Client: What is the target?

Consultant: A DUF402 domain-containing protein from Bacillales, possibly just one domain of it. The site spans several loops, neighbouring strands and a helix, mixing nonpolar patches with acidic ones.

Client: Our starting point is a 74-residue minibinder.

Target sequence: MIKLQALKYPDILHYEWEGECLERTDDGMLVWCKPGRKLVHHTKNKVYVMDRPSLEYFSFTEWFTAAMQIENGQIASYYCNVAMPATVHGNVVRFVDLDLDLVKKAESDWQVVDEDEFRDNSVTYQYPEELIHQAVSSLDSLRLKIANGEFPFDETLLRKYVEVVSQSNGNE

Starting binder: SQEEKNKKIVEILSKMQNIVLKLMMEVTAMLKALSKNPSVSPEEKQKERDELQDIFFKFPQINAFLQRLKRQYQ

Here is the predicted structure of the unmutated complex.
């Protein structure tokens, strides 16, 4: 069982949830997040129950995460964060979320969201100028990766783990 | 004046935060280079990756400390 921690800059614990590590390579970790998992919102002191299973990729070498919501054995949507590369400490994966997101729902094109949150948080959390530049540059790099169909946006992970994602109702 | 000295201190601390961020980018580049290096065994790669990630995680903590110091001079 892997504990996932999304931080606000520089080290403020914001979200926490759990999943099962399916694969860890030198470049990243793939985590299976089951329906019924708890999402702890530390800033609001609330707990949410997440009903939809998610296949989640955390890069150790690039500045993004990619969450793939699974429906009927297929990717129904993507939710990608611009974030500092993830780190692993025991069973904990941590990353600093940098607010900028790229999202795709089944019926729409990819959209950049939360640009206003990025502007607000850069002031509230006093992002260094170089961090702002890196976040914007990483958003552009992520857009290119998506446009070019680069891993993980080539669905290779879904195909590799089709039996896991098709059996999500019991997760046994 | 003390206000002018404080302004210079805040400026220096901000430059230090940018340097820390550049070090984070360098450690990320080292992780990427390690993953592509065929002369390092899988076991040694895992050990070196864990060490680099431990160093990487300390950088946001250093920047948090620098941020607290900046507030003392504002």
């Amino acid at each position: 069982m892997i504990k996932l921690q999304a931080l606000k800059y520089p080290d403020i614990l914001h979200y926490e949830w759990e999943g099962e590590c399916l694969e860890r390579t030198d470049d990243g970790m793939l985590v299976w997040c089951k329906p019924g998992r708890k999402l702890v919102h530390h800033t609001k002191n609330k707990v949410y129950v997440m009903d939809r299973p998610s296949l989640e990729y955390f890069s150790f070498t690039e500045w993004f995460t990619a969450a793939m919501q699974i429906e009927n054995g297929q990717i129904a949507s993507y939710y990608c964060n611009v974030a500092m590369p993830a780190t692993v400490h025991g069973n904990v994966v941590r990353f600093v979320d940098l607010d900028l997101d790229l999202v795709k729902k089944a019926e729409s094109d990819w959209q950049v969201v939360d640009e206003d949150e990025f502007r607000d948080n850069s002031v509230t959390y006093q992002y260094p100028e170089e961090l702002i530049h890196q976040a914007v540059s990483s958003l552009d790099s992520l857009r290119l990766k998506i446009a070019n169909g680069e891993f993980p946006f080539d669905e290779t992970l879904l195909r590799k783990y089709v039996e896991v994602v098709s059996q999500s109702n019991g997760n046994e | 004046s003390q206000e002018e000295k404080n302004k210079k201190i805040v400026e220096i601390l901000s430059k230090m935060q940018n340097i820390v961020l550049k070090l984070m980018m360098e450690v990320t580049a080292m992780l990427k280079a390690l993953s592509k290096n065929p002369s390092v065994s899988p076991e040694e790669k895992q050990k070196e990756r864990d060490e680099l990630q431990d160093i990487f995680f300390k950088f946001p903590q250093i920047n948090a400390f620098l941020q607290r110091l900046k507030r003392q001079y504002q």

Consultant: Every structure and binding effect here comes from prediction, not laboratory measurement.

Client: The first round is Q17->F + L21->K, in binder helix 1. Q17 grazes target Y9, and L21 rests against target E130 and L131. Does this favour binding?

Consultant: It strongly disfavours predicted binding, leaving no reliable placement. A charge beside L131 may be costly, but either replacement could be responsible.

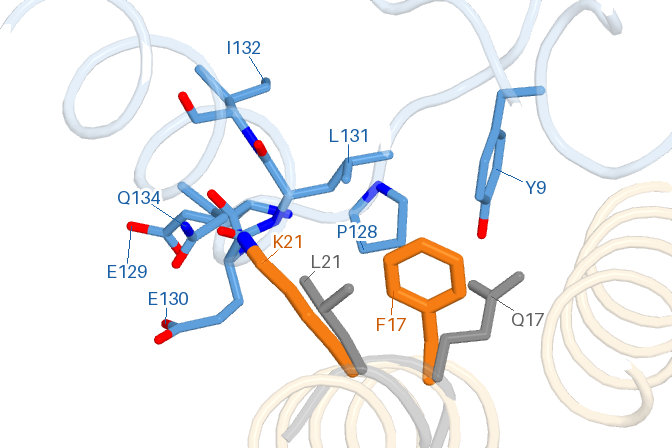
L21->K + Q17->F overlaid on the earlier pose near target Y9, E130 and L131, with old side chains gray, new ones orange and target residues blue. Dashes in these pictures mark polar contacts in a single prediction; only those that persist from model to model count as bonds in the text.

Client: Would K32->L + Q53->M be a step backward? K32 touches target T61; Q53, in helix 2, touches T87 and hydrogen-bonds to V88's backbone.

Consultant: Yes, predicted binding worsens sharply, and the model cannot settle on a pose. Methionine cannot replace that hydrogen bond and leucine removes a charge; either might matter.

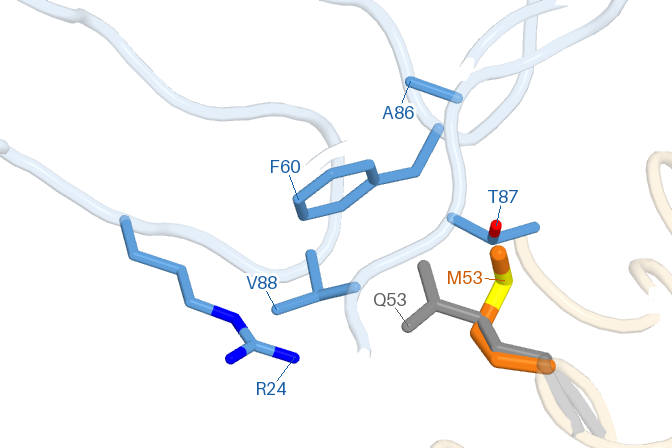
Q53->M overlaid on the earlier pose near target T87 and V88.

Client: Does L21->F + F57->Q enhance affinity? L21 meets target E130 and L131, while F57, in helix 2, lies against H89 and R94.

Consultant: Yes, predicted affinity is enhanced, making this the current lead. F21 also reaches target Q134, while Q57 only brushes T87. Elsewhere, binder Q61 gains a hydrogen bond to target D11. This round cannot apportion the credit.

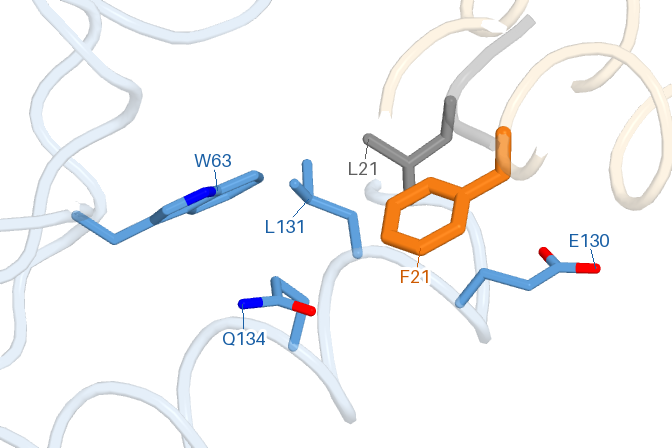
L21->F beside target W63, E130, L131 and Q134.

Client: M24, in helix 1, nestles against target W63 and M84. With M24->F, is the binder less sticky?

Consultant: Yes, far less in the prediction, with no dependable pose. A rigid ring probably cannot fit where flexible methionine does.

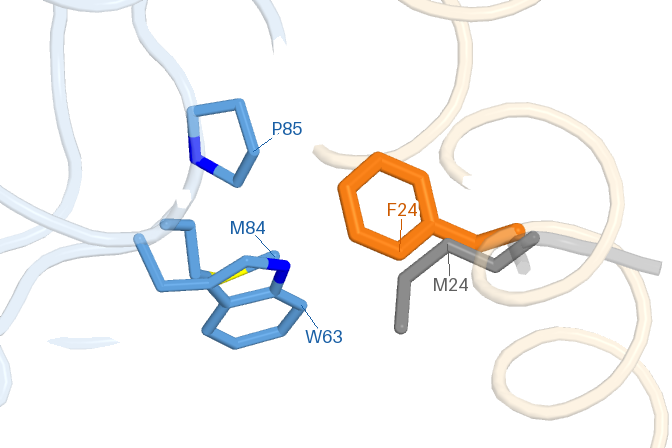
M24->F near target W63, M84 and P85.

Client: Does Q53->H + Q67->M favour binding? In helix 2, Q53 hydrogen-bonds to the backbone of target A86 and V88, and Q67 touches Q126.

Consultant: It disfavours modelled binding. H53 keeps the V88 bond but loses A86, and M67 shifts to target P10 and Y125. Binder Q61 also releases D11. Lost hydrogen bonding may outweigh the new packing.

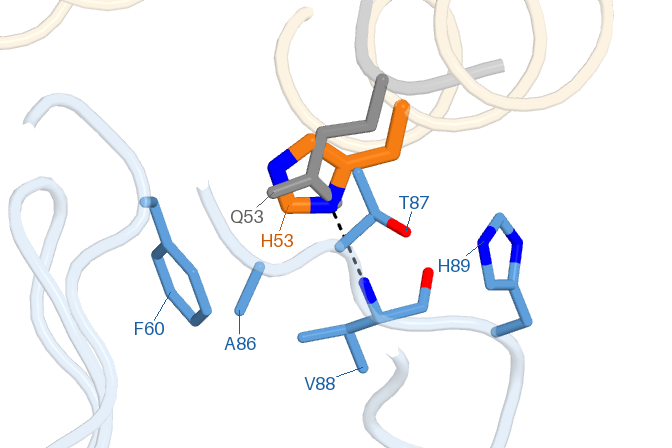
Q53->H near target F60, A86, T87 and V88.

Client: F21 contacts target E130, L131 and Q134. Would reverting it, F21->L, be a step backward?

Consultant: Yes, predicted binding worsens. Leucine trades Q134 for P128, and binder M24 loses target W63. This suggests phenylalanine contributes to the earlier gain, perhaps by filling the site better.

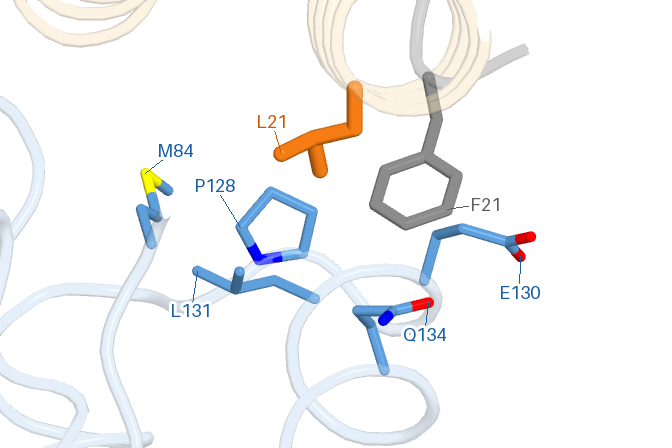
F21->L near target P128, E130, L131 and Q134.

Client: K32, in helix 1, leans on target T61. Does K32->E enhance affinity?

Consultant: No, predicted affinity is greatly diminished, and the binder's placement becomes uncertain. The T61 contact hardly explains that; repulsion from acidic target residues such as D26 and E62 might.

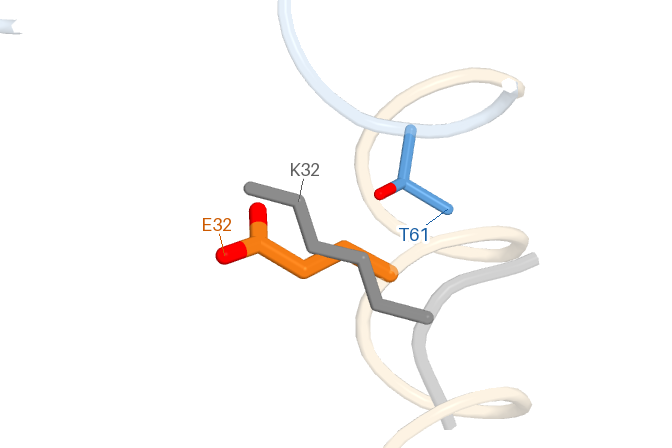
K32->E near target T61.

Client: With V40->L + Q61->E, is the binder less sticky? V40, in the connecting loop, has no lasting target contact; Q61, in helix 2, hydrogen-bonds to target D11.

Consultant: Yes, it is predicted to be less sticky. L40 stays uninvolved, while E61 loses the bond and scarcely meets D11. Repulsion between the acids is plausible, though not isolated.

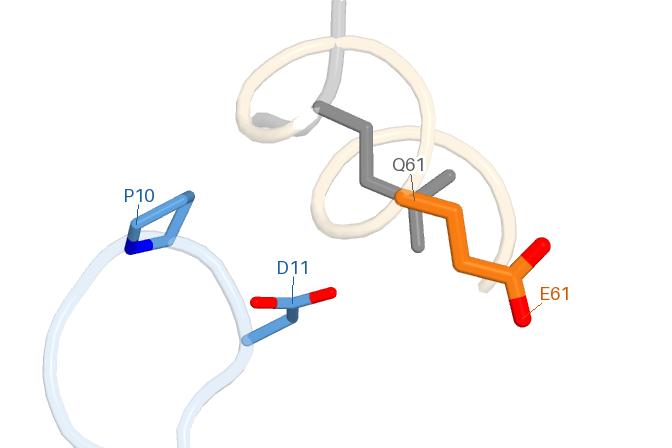
Q61->E near target P10 and D11.

Client: Q67 rests on target Q126. Does Q67->N favour binding?

Consultant: It disfavours predicted binding. N67 hydrogen-bonds to Q126's backbone, but the shorter side chain gives up packing, which may be worth more.

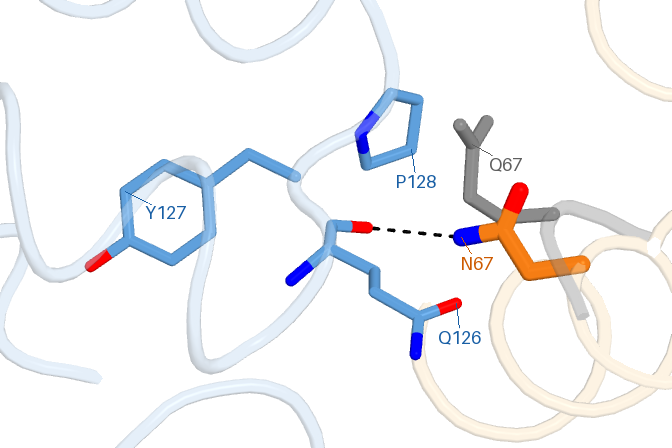
Q67->N near target Q126, Y127 and P128.

Client: Would F21->Y + R68->Q be a step backward? F21 sits against target E130, L131 and Q134; R68, in helix 2, has no consistent partner.

Consultant: Yes, a large one in the prediction, with no trustworthy pose. Tyrosine's hydroxyl may fit poorly, or losing a positive charge may hurt near this acidic surface.

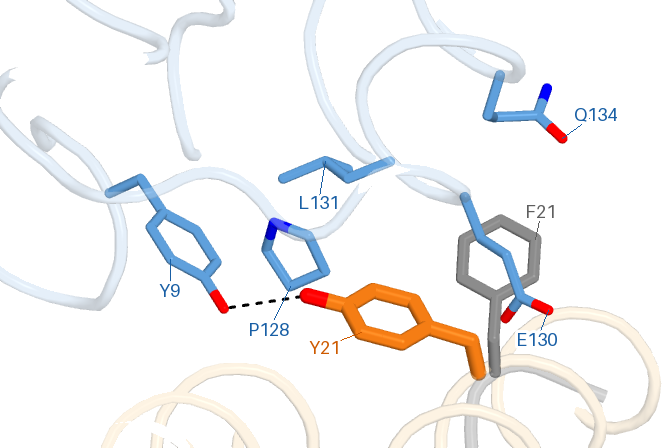
F21->Y near target E130, L131 and Q134.

Client: Does L31->M + P60->M enhance affinity? L31, in helix 1, skims target F60 and T61. P60, in helix 2, contacts Y9, P10 and M84, its backbone hydrogen-bonding to Y9.

Consultant: No, computed affinity is diminished. M31 remains peripheral, and M60 loses Y9. Binder M24 and F56 both leave target M84, so the longer residue at 60 may crowd that patch.

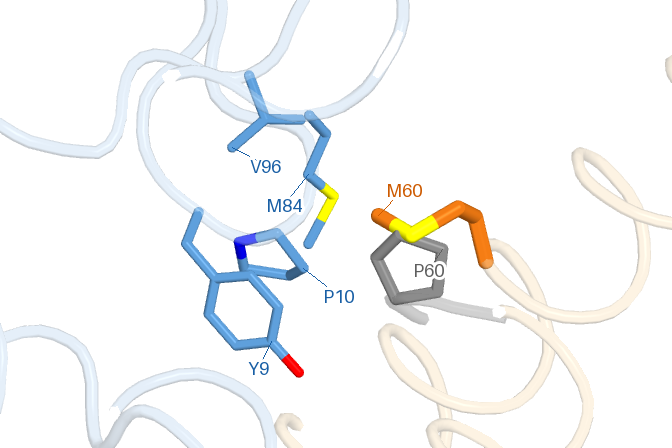
P60->M near target Y9, P10 and M84.

Client: With P60->N + Q67->H, is the binder less sticky? P60 meets target Y9, P10 and M84; Q67 meets Q126.

Consultant: No, it is predicted to be far stickier and becomes the current lead. N60 hydrogen-bonds to P10's backbone and still touches M84, while H67 lies against Y9, P10 and Y125. Binder N18 also bonds to the backbone of target E129 and E130. A compact donor and a ring seem to suit this region, but their effects cannot be separated.

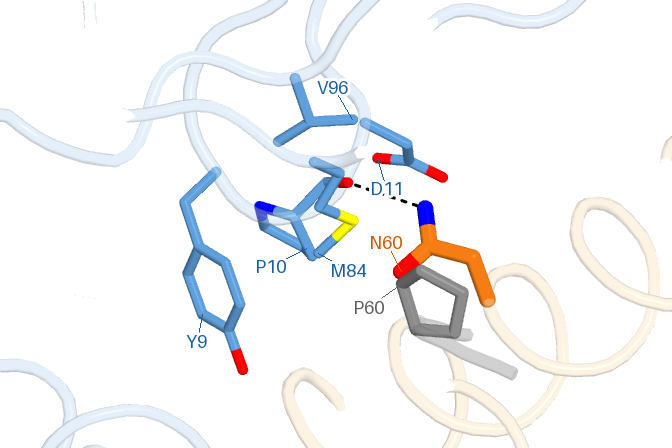
P60->N near target Y9, P10, D11 and M84.

Client: F56, in helix 2, covers target W63, M84 and P85. Does F56->A favour binding?

Consultant: It strongly disfavours modelled binding. Alanine keeps no stable target contact, and binder N18's backbone bonds disappear. The ring probably anchors the interface on this nonpolar patch.

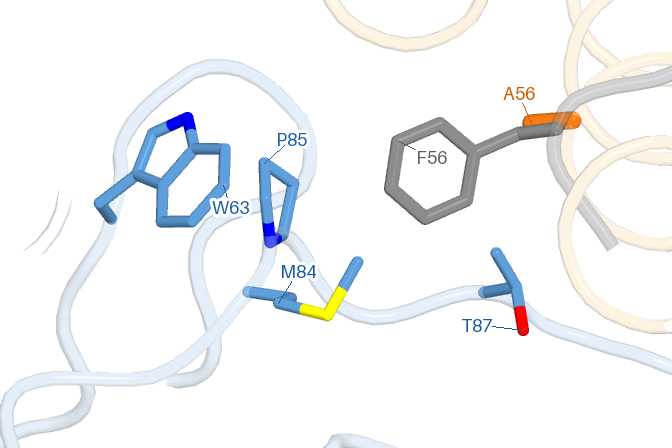
F56->A near target W63, M84 and P85.

Client: In the current lead, F21 touches target W63, M84, P128 and L131. Would F21->I be a step backward?

Consultant: No, a predicted step forward, and it becomes the current lead. I21 fits against P128, E130 and L131, and binder Q17 gains a hydrogen bond to target Y9. Leucine makes the same contacts yet loses ground earlier, so branching or the changed surroundings may matter.

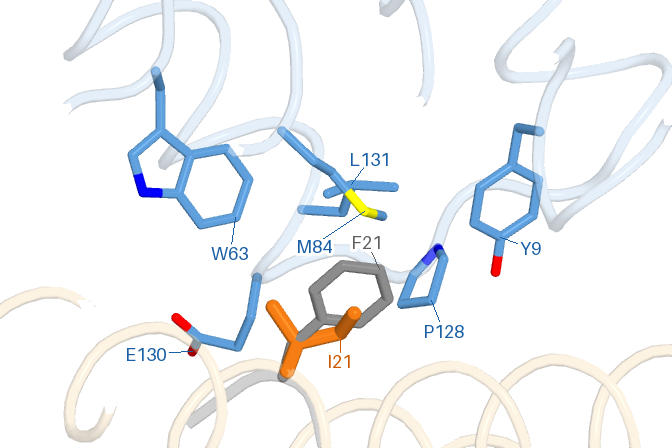
F21->I near target W63, M84, P128, E130 and L131.

Client: I21 sits on target P128, E130 and L131. Does I21->S enhance affinity?

Consultant: No, predicted affinity is diminished. Serine loses L131 and only grazes the others, while binder Q53 and N63 lose hydrogen bonds. It is probably too small and polar.

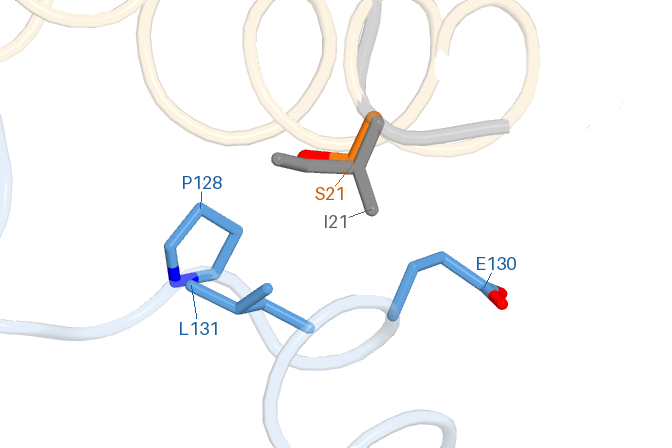
I21->S near target P128, E130 and L131.

Client: Which design is best overall?

Consultant: The one carrying L21->I + F57->Q + P60->N + Q67->H. It has a confidently modelled interface and far better predicted binding than the start.

Final binder: SQEEKNKKIVEILSKMQNIVIKLMMEVTAMLKALSKNPSVSPEEKQKERDELQDIFQKFNQINAFLHRLKRQYQ

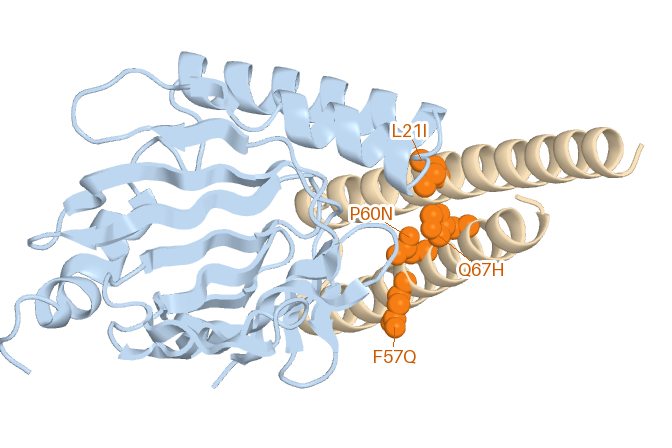
The final complex, with the target pale blue, the binder pale orange and side chains differing from the start as orange spheres.

Client: What does this target want from a binder?

Consultant: The predictions favour a nonpolar centre: isoleucine at binder position 21 against target L131, flexible M24 against M84, and aromatic F56 over M84 and P85. They favour N60 and H67 together around target P10, and keeping K32 beside T61 and Q53 bonded to V88's backbone. Binder K45 and R49 pair with target D26, though no round tests them.

They disfavour a ring at 24, alanine at 56, serine at 21, glutamate at 32 and asparagine at 67. Lysine or tyrosine at 21, methionine at 60 and glutamate at 61 also look unpromising, but each appears only alongside another replacement.